The target is Ribbon-helix-helix protein CopG domain-containing protein.

Target sequence: MKKQRNKYIELRIPSKYKNVFYEKRELIKQEIDRILNSQREFKEIESNEIYDERVFFTIDELYYQKLKELANKYNMKISKLIRSIFFKLI

Starting antibody Fv, numbered sequentially along each chain: VH: EVQLVQSGAEVKKPGSSVKVSCKASGYTFTDHIISWVRQAPGQGLEWMGEIVIDLDIPYYAQKFQGRVTITADESTSTAYMELSSLRSEDTAVYYCARQDGYPDYFFYWGQGTLVTVSS VL: NFMLTQPHSVSESPGKTVTISCTRSSGKIRRAGAQWYQQRPGSAPTTVIYRSSERFSGVPDRFSGSIDSSSNSASLTISGLKTEDEADYYCQSYDLDENDTVFGGGTKLTVL

Co-folded model of the target and the binder:
């Protein structure tokens, strides 16, 4: 039986997006799956606003490993990957 | 009033461990992160790590990974920092600080704990 | 991973203005923000500036903070300099990728 333990990925975003970030958690996961399955090009997306809010993205350990491999493919940290996907969705 | 009160000064031998406590009062302990920062004599501030208390998740600076352990006891509102395999270079004042809100600001600091490592 | 570079020391006469710089080696300091702390001998640090330009409660308005995006630096400016301003000053900024906090090396302010 697989061990089911959450991984918490900490990232910073502008505080005005805190609620929207948590509302879009499932959409972020869906977009990760699409990138993994389609081999689409992915680009870093950042804001010019101060990143003054701390949020946590929760995934299981198996999914974390896939996300880590994707982050390495695009030569970025996992937190930057998740943040870029979030900014794409808003 | 927010207060962070640390344990007293310690004198340690090389190769031993030290555990510094930081008792918090005046706020809801689990609502904030506690960071540990040290300062060697005549030197600057150096961040060691933190604990996200409500999740019980520590994060450590790379330099201290493997030697530092940061914990918290919710029942006593106390955070702990333990540094093992002490060397003379670890002689420093060790501070705890509360990270306020988002982003991380260190508005409240403990009084500091001098740890002296000498043979 | 990045560095925050401050001058080792600065000095100025009472009543004058001093500026202490803090240059970040990589990653945008405007995005990460910068904080400033004052430390007097034998005491814990105290907050002066947070969110790059906001004064902490009780800090006189002669203390101000700013960001220069072109040089990727933060500055602490102290006008109307007083002898009690003599202290060590540390800048601090956040690593958005590693989730680390970095302090500058510190600047000793002398009021002649």
């Amino acid at each position: 039986m697989k061990k089911q333990r959450n991984k918490y990925i900490e990232l910073r975003i502008p505080s005005k997006y805190k609620n929207v970030f948590y509302e879009k958690r499932e959409l972020i996961k869906q977009e990760i799956d699409r990138i993994l399955n389609s081999q689409r090009e992915f680009k870093e997306i950042e804001s010019n606003e101060i990143y003054d809010e701390r949020v946590f993205f929760t995934i299981d350990e198996l999914y974390y490993q896939k996300l880590k491999e994707l982050a390495n493919k695009y030569n970025m940290k996992i937190s930057k990957l998740i943040r870029s996907i979030f900014f794409k969705l808003i | 009033e927010v207060q962070l009160v640390q344990s007293g000064a310690e004198v340690k031998k090389p190769g031993s461990s030290v555990k510094v406590s930081c008792k918090a009062s005046g706020y809801t302990f689990t609502d904030h992160i506690i960071s540990w920062v040290r300062q060697a004599p005549g030197q600057g501030l150096e961040w060691m790590g933190e604990i996200v208390i409500d999740l019980d998740i520590p994060y450590y600076a790379q330099k201290f990974q493997g030697r530092v352990t940061i914990t918290a006891d919710e029942s006593t509102s106390t955070a702990y920092m333990e540094l093992s395999s002490l060397r003379s270079e670890d002689t420093a004042v060790y501070y705890c600080a509360r990270q306020d809100g988002y982003p991380d600001y260190f508005f409240y600091w403990g009084q500091g704990t001098l740890v002296t490592v000498s043979s | 991973n990045f560095m925050l570079t401050q001058p080792h020391s600065v000095s100025e006469s009472p009543g004058k203005t001093v500026t202490i710089s803090c240059t970040r080696s990589s990653g945008k300091i405007r995005r990460a923000g910068a904080q400033w702390y004052q430390q007097r001998p034998g005491s814990a640090p105290t907050t002066v500036i947070y969110r790059s330009s906001e004064r902490f409660s009780g800090v006189p308005d002669r203390f101000s903070g700013s960001i220069d995006s072109s040089s990727n630096s933060a500055s602490l400016t102290i006008s109307g300099l007083k002898t009690e301003d003599e202290a060590d000053y540390y800048c601090q900024s956040y690593d958005l990728d590693e989730n680390d906090t970095v302090f500058g090396g510190g600047t000793k302010l002398t009021v002649l």

All structures and effects on binding described here come from computed models of the complex, not from measurements.

## Variant 1: VL R30W

Q: Does VL R30W favour binding or disfavour it?

A: Neither, the prediction suggests. In CDR-L1, the arginine only grazes target N48 and I50. Tryptophan lays its broad ring against N48, but the closer contact brings no evident advantage. The starting design remains the template, meaning the best design so far, on which each new change is made.

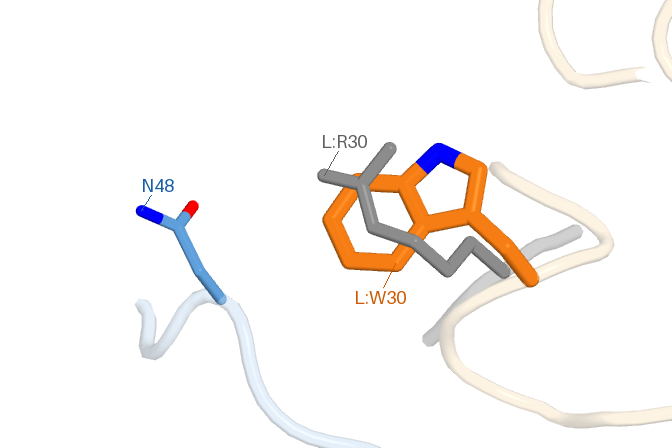
VL R30W beside target N48, with the old side chain in gray, the new one in orange and the target in blue. These views use one predicted model apiece and draw its polar contacts as dashes; some don't hold up in repeat predictions, and the text doesn't count them.

## Variant 2: VL N99F

Q: Would VL N99F make the binder better?

A: Probably not; it looks worse in the model. This CDR-L3 asparagine rests against target E10 and hydrogen-bonds to its backbone. A phenylalanine side chain is bulkier and cannot make that bond. Either difference could matter, but the variant has no reliably modelled binding position to show the cause. Asparagine stays.

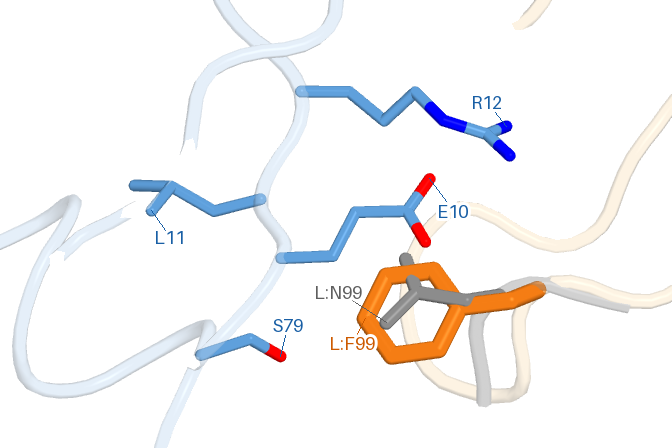
VL N99F with target E10, L11, R12 and S79.

## Variant 3: VL R30S

Q: Does the VL R30S variant bind the target less well than the template?

A: Yes, it is predicted to bind less well. The arginine's faint contacts with target N48 and I50 hardly explain the loss, and the serine complex is too uncertain to inspect. Since tryptophan is tolerated, this CDR-L1 position may need size more than charge. The change is dropped.

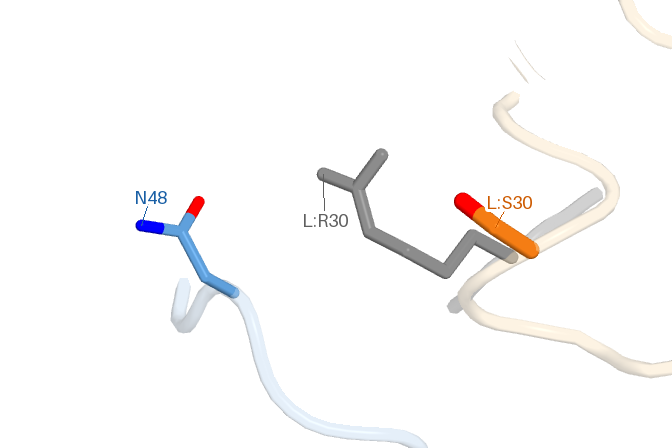
VL R30S near target N48.

## Variant 4: VL R31N

Q: Is VL R31N affinity-enhancing, affinity-reducing or neutral?

A: Affinity-enhancing, by prediction. In CDR-L1, arginine lies against target E46 and Y51, hydrogen-bonds to the backbone of S47, and pairs its own backbone with that of Y51. Asparagine gives up E46, keeps the rest and adds a hydrogen bond to the backbone of target E49.

Nearby, VL K28 gains a salt bridge with target E46, and VL R30 settles against target N48. Farther off, VH Y102 loses its packing with target E53, and VL Y94 its hydrogen bond to target E10. Removing the long arginine may let the whole loop fit better. This variant becomes the template.

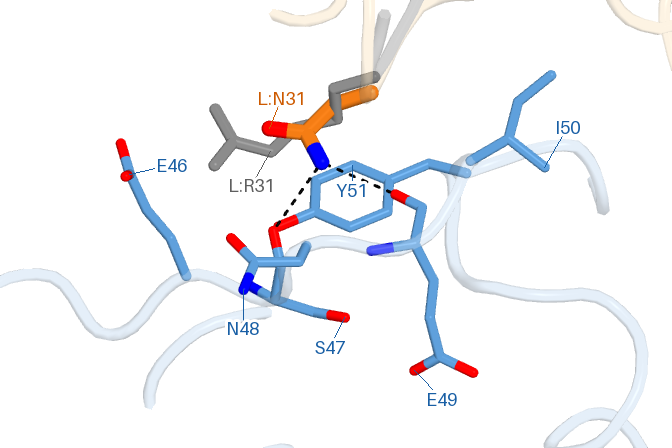
VL R31N along the target stretch from E46 to Y51.

## Variant 5: VH I57V

Q: Does VH I57V reduce binding to the target?

A: No, predicted binding holds. The CDR-H2 isoleucine leans on target Y8, while valine, one carbon smaller, makes no consistent contact. Elsewhere, VL R51 comes to rest on target I50. The contact with Y8 may be minor, or its loss may be offset. The template keeps isoleucine.

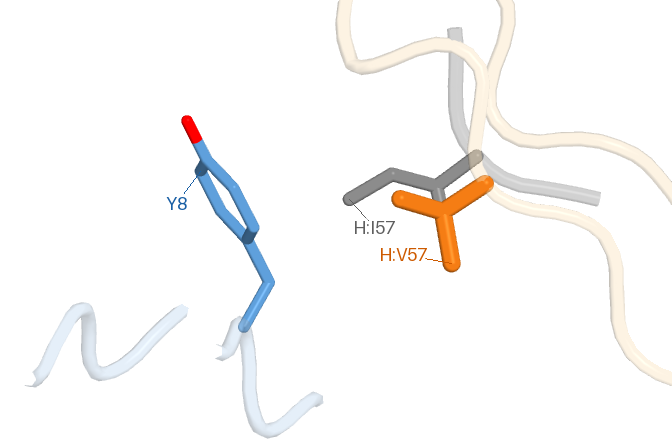
VH I57V next to target Y8.

## Variant 6: VL L96I

Q: Would the VL L96I variant be a stronger or a weaker candidate for binding?

A: Neither; it is modelled as equivalent. Both isomers sit against target R12 and Y51 from CDR-L3, and isoleucine adds a hydrogen bond from its backbone to target R83. VL D97 gains a hydrogen bond to target S79 and a salt bridge with R83, while VH P103 meets target R54. These extra contacts yield no clear benefit, so leucine stays.

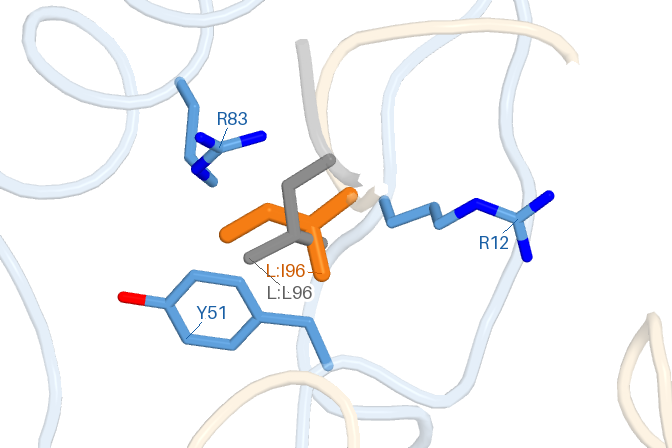
VL L96I with target R12, Y51 and R83.

## Variant 7: VL D97S

Q: Does VL D97S favour binding or disfavour it?

A: It is predicted to disfavour it. The CDR-L3 aspartate forms a salt bridge with K80 on a target helix. Serine instead touches target K77 and bonds through its backbone to S79, and the bridge between VL K28 and target E46 also disappears. A neutral side chain probably suits this positively charged patch less well. Aspartate is retained.

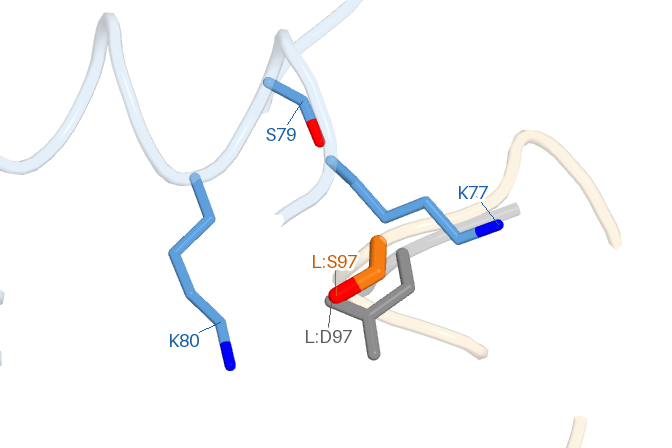
VL D97S among target K77, S79 and K80.

## Variant 8: VH D104G

Q: Would VH D104G make the binder better?

A: Probably not; the computed result is worse. From CDR-H3, aspartate forms salt bridges with R12 and R54 on the target's strands. With glycine, the binder cannot be placed with confidence. Losing the charge that pairs with these arginines is the likely cause, though a floppier loop could contribute. The template is unchanged.

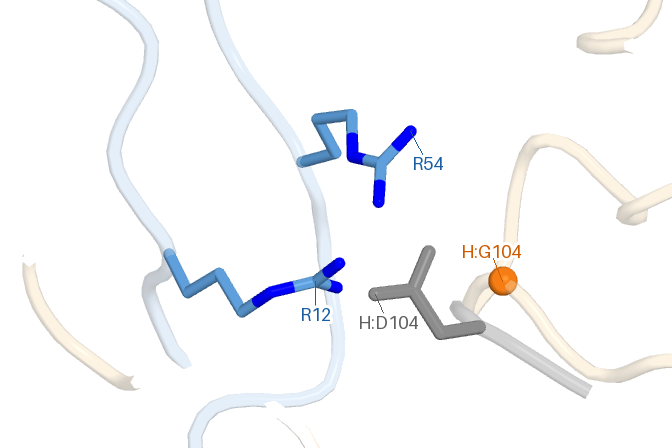
VH D104G with target R12 and R54.

## Variant 9: VL L96W

Q: Does the VL L96W variant bind less well than the template?

A: Yes, far less well, according to the prediction. Leucine fits against target R12 and Y51, whereas tryptophan yields no dependable model of the complex. A space that accepts leucine or isoleucine may be too tight for a rigid double ring. The change is discarded.

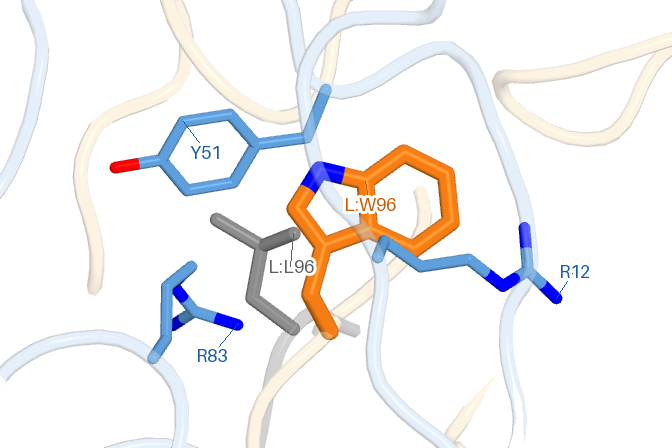
VL L96W beside target R12, Y51 and R83.

## Variant 10: VL R51F

Q: Should VL R51F be classed as affinity-enhancing, affinity-reducing or neutral?

A: Affinity-reducing, as modelled. The CDR-L2 arginine makes a salt bridge with target D52, while phenylalanine merely brushes D52 and I50. VL K28 also loses its bridge to target E46, and VL L96 its packing against target R12. New backbone hydrogen bonds from VL D95, L96 and D97 to target R12, R83 and S79, respectively, apparently do not compensate. A positive charge seems useful opposite D52, and arginine stays.

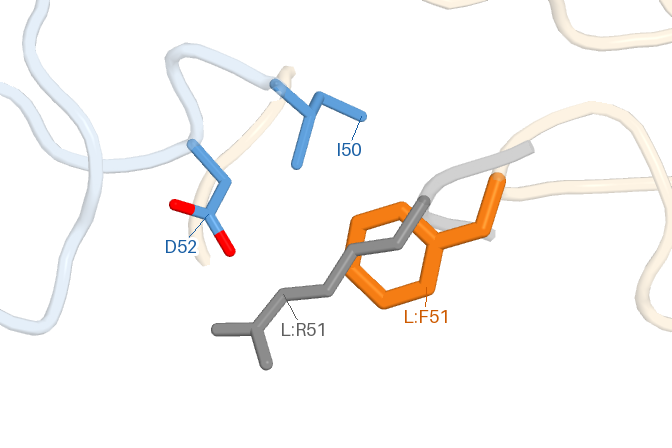
VL R51F near target I50 and D52.

## Variant 11: VL D97Y

Q: Does VL D97Y reduce binding to the target?

A: Yes, it is expected to. Tyrosine lies against target K77 and K80 and bonds through its backbone to S79, but forfeits aspartate's salt bridge with K80. VL L96 gains a backbone hydrogen bond to target R83, while VL K28 loses its bridge to target E46. As with serine, neutral contacts seem a poor substitute for charge pairing. The template keeps aspartate.

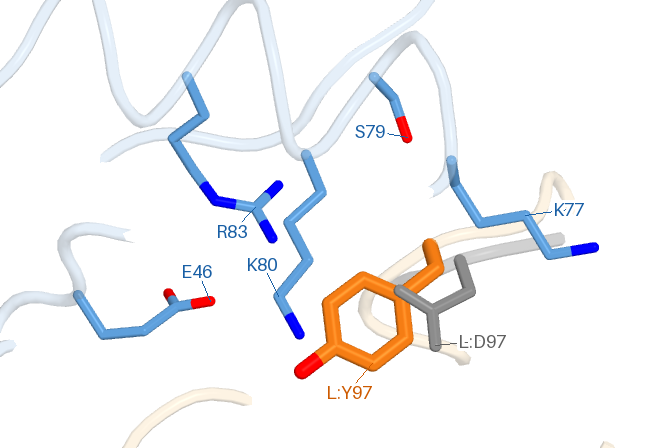
VL D97Y with target E46, K77, S79, K80 and R83.

## Variant 12: VL L96V

Q: Would VL L96V give a stronger or a weaker candidate?

A: Stronger, the model suggests. Leucine rests on target R12 and Y51; valine keeps the Y51 contact and adds a backbone hydrogen bond to target R83. Its neighbour VL D97 now lies against target K80, forms a salt bridge with R83 and bonds through its backbone to S79.

The smaller side chain may let CDR-L3 sit more comfortably against the helix. Isoleucine gains similar contacts without a benefit, however, so those bonds alone do not explain the result. The new template carries VL R31N + L96V.

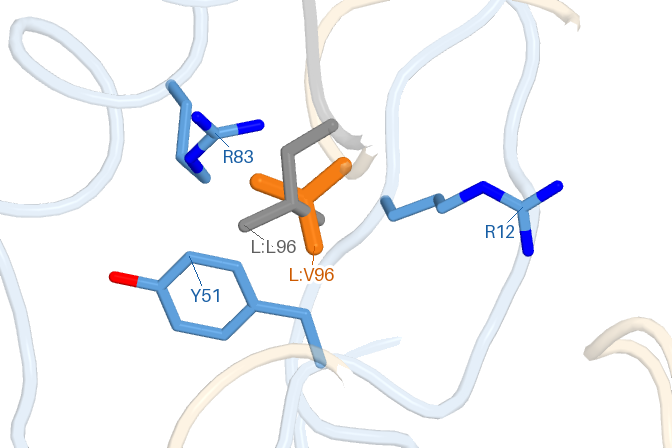
VL L96V among target R12, Y51 and R83.

## Variant 13: VL A32V

Q: Does VL A32V favour binding or disfavour it?

A: It strongly disfavours predicted binding. This CDR-L1 alanine makes only glancing contact with target I50, and the valine variant has no trustworthy bound arrangement. So light a contact does not explain so large a loss. One possibility is that a branched side chain crowds the loop and displaces the adjacent VL N31. Alanine stays.

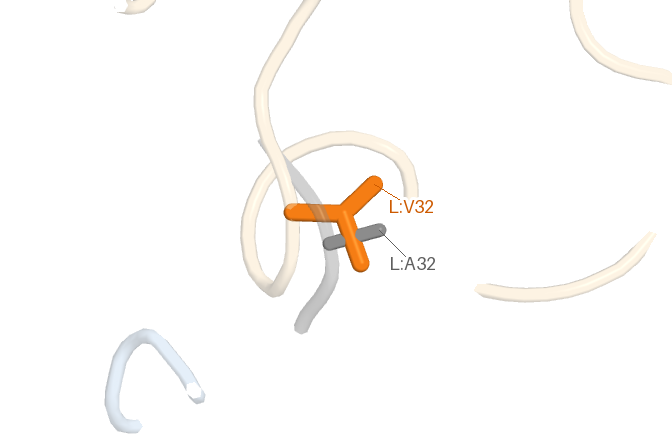
VL A32V, with no target residue close enough to be drawn.

## Variant 14: VL N99H

Q: Would VL N99H improve the binder?

A: Probably not; predicted binding looks unchanged. In the current template, the asparagine only skims target E10. Histidine presses against E10 and hydrogen-bonds to both it and target R54. Such bonds replace bonds to water, which may be why they bring no net gain. The change is not adopted.

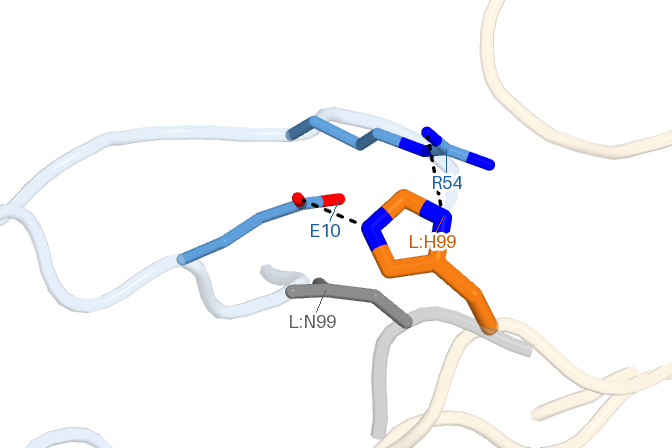
VL N99H with target E10 and R54.

## Variant 15: VL D97Q

Q: Does the VL D97Q variant bind less well than the template?

A: Yes, its computed binding is much poorer. Aspartate now bridges to both target K80 and R83, rests against K80 and bonds through its backbone to S79. Glutamine is longer and uncharged, and gives no convincing bound structure. Together with serine and tyrosine, it suggests that this position needs negative charge and that polarity alone is insufficient. Aspartate remains.

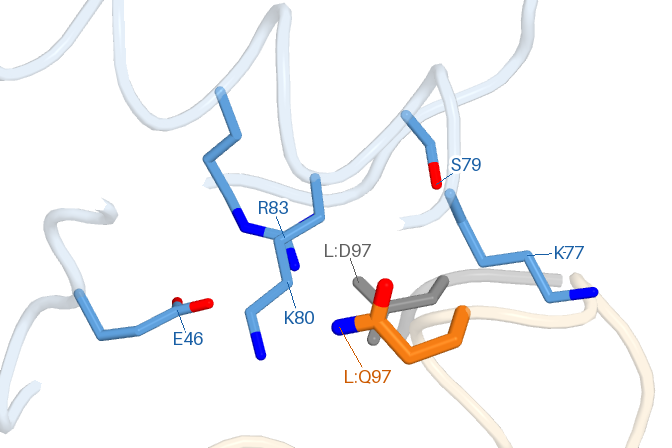
VL D97Q with target E46, K77, S79, K80 and R83.

## Variant 16: VL N31F

Q: Is VL N31F affinity-enhancing, affinity-reducing or neutral?

A: Neutral, in the prediction. Phenylalanine loses asparagine's hydrogen bonds to the backbone of target S47 and E49, but keeps the packing and backbone pairing with Y51 and also reaches E46. VL R30 leaves target N48 to form a salt bridge with E46 and a hydrogen bond to the S47 backbone. Asparagine's side-chain bonds thus appear replaceable when a neighbour can rearrange. The template keeps asparagine.

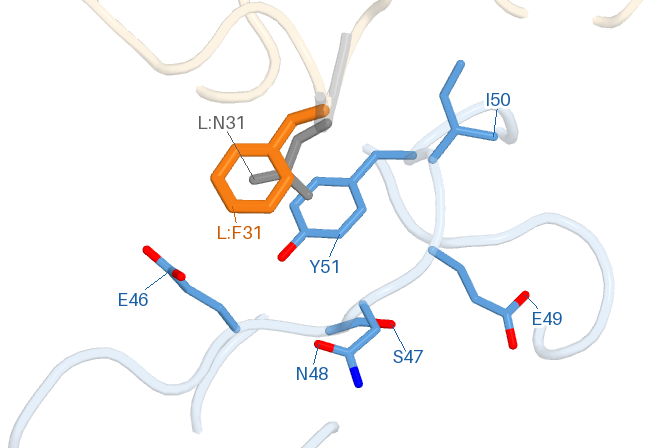
VL N31F along target residues E46 to Y51.

## Variant 17: VH Y102F

Q: Does VH Y102F reduce binding to the target?

A: No, binding is expected to hold. In this template, the CDR-H3 tyrosine is only in light contact with target R12, E53 and R54. Phenylalanine still grazes E53 and R54, which suggests that the hydroxyl contributes little. With no gain from removing it, tyrosine stays.

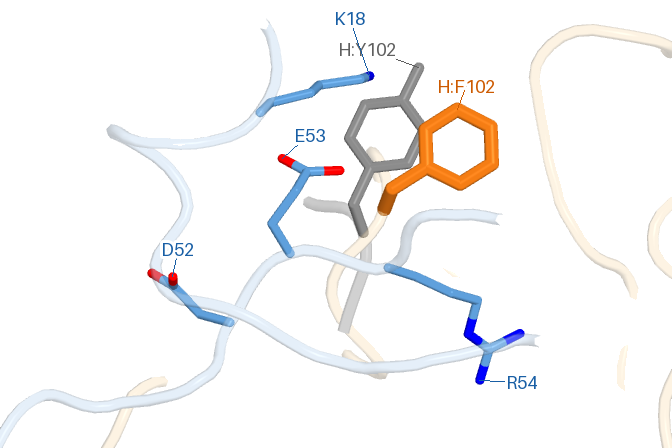
VH Y102F with target K18, D52, E53 and R54.

## Variant 18: VL N99P

Q: Would the VL N99P variant be a stronger or a weaker candidate for binding?

A: Stronger, by prediction. Asparagine scarcely reaches target E10, and proline makes similarly faint contact with E10 and R54. Elsewhere, VL R51 gains packing against target I50, but that also occurs with the neutral VH I57V, so the contacts do not explain the improvement. Proline restricts the backbone and may steady CDR-L3 in a useful shape, as phenylalanine and histidine would not. The change is kept.

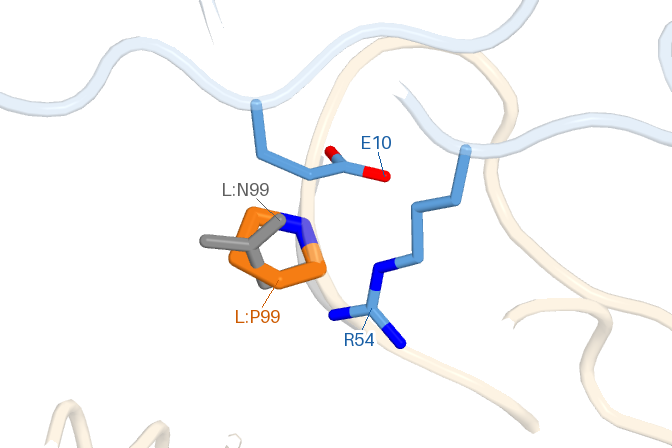
VL N99P near target E10 and R54.

## The resulting design

The best design overall carries VL R31N + L96V + N99P, with VH unchanged. It is predicted to bind far better than the starting design, and its interface is modelled with confidence.

Its sequence: VH: EVQLVQSGAEVKKPGSSVKVSCKASGYTFTDHIISWVRQAPGQGLEWMGEIVIDLDIPYYAQKFQGRVTITADESTSTAYMELSSLRSEDTAVYYCARQDGYPDYFFYWGQGTLVTVSS VL: NFMLTQPHSVSESPGKTVTISCTRSSGKIRNAGAQWYQQRPGSAPTTVIYRSSERFSGVPDRFSGSIDSSSNSASLTISGLKTEDEADYYCQSYDVDEPDTVFGGGTKLTVL

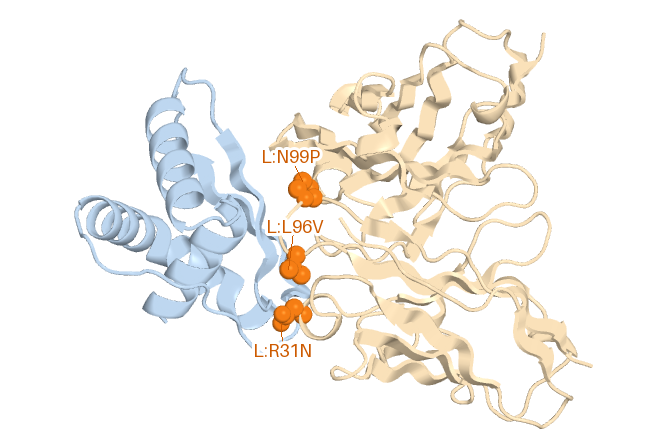
The whole final complex, with the target in pale blue, the binder in pale orange and the side chains changed by VL R31N + L96V + N99P as orange spheres.

## What this target wants from a binder

The predictions favour matched charges: VH D104 against target R12 and R54, VL D97 against target K80 and R83, and VL R51 against target D52. Every uncharged replacement tried at these positions fares worse. VL K28 and E98 add salt bridges to target E46 and K77, respectively, and VH V52 and L55 cover the aromatic patch of target Y8 and F56, though no variant tests these binder residues.

Around target Y51, the models favour close fit. VL 31 pairs its backbone with that residue, and asparagine or phenylalanine suits the position better than arginine. VL 96 does best with the small, hydrophobic valine, and VL 99 with proline, perhaps for loop shape. VL 30 appears to want a large side chain, while VH 57 and VH 102 tolerate modest trimming.

The predictions argue against neutralising the tested salt bridges, and against tryptophan at VL 96, valine in place of alanine at VL 32 and phenylalanine at VL 99. They also caution against choosing a change for its added contacts alone, since several such variants are predicted to bind no better.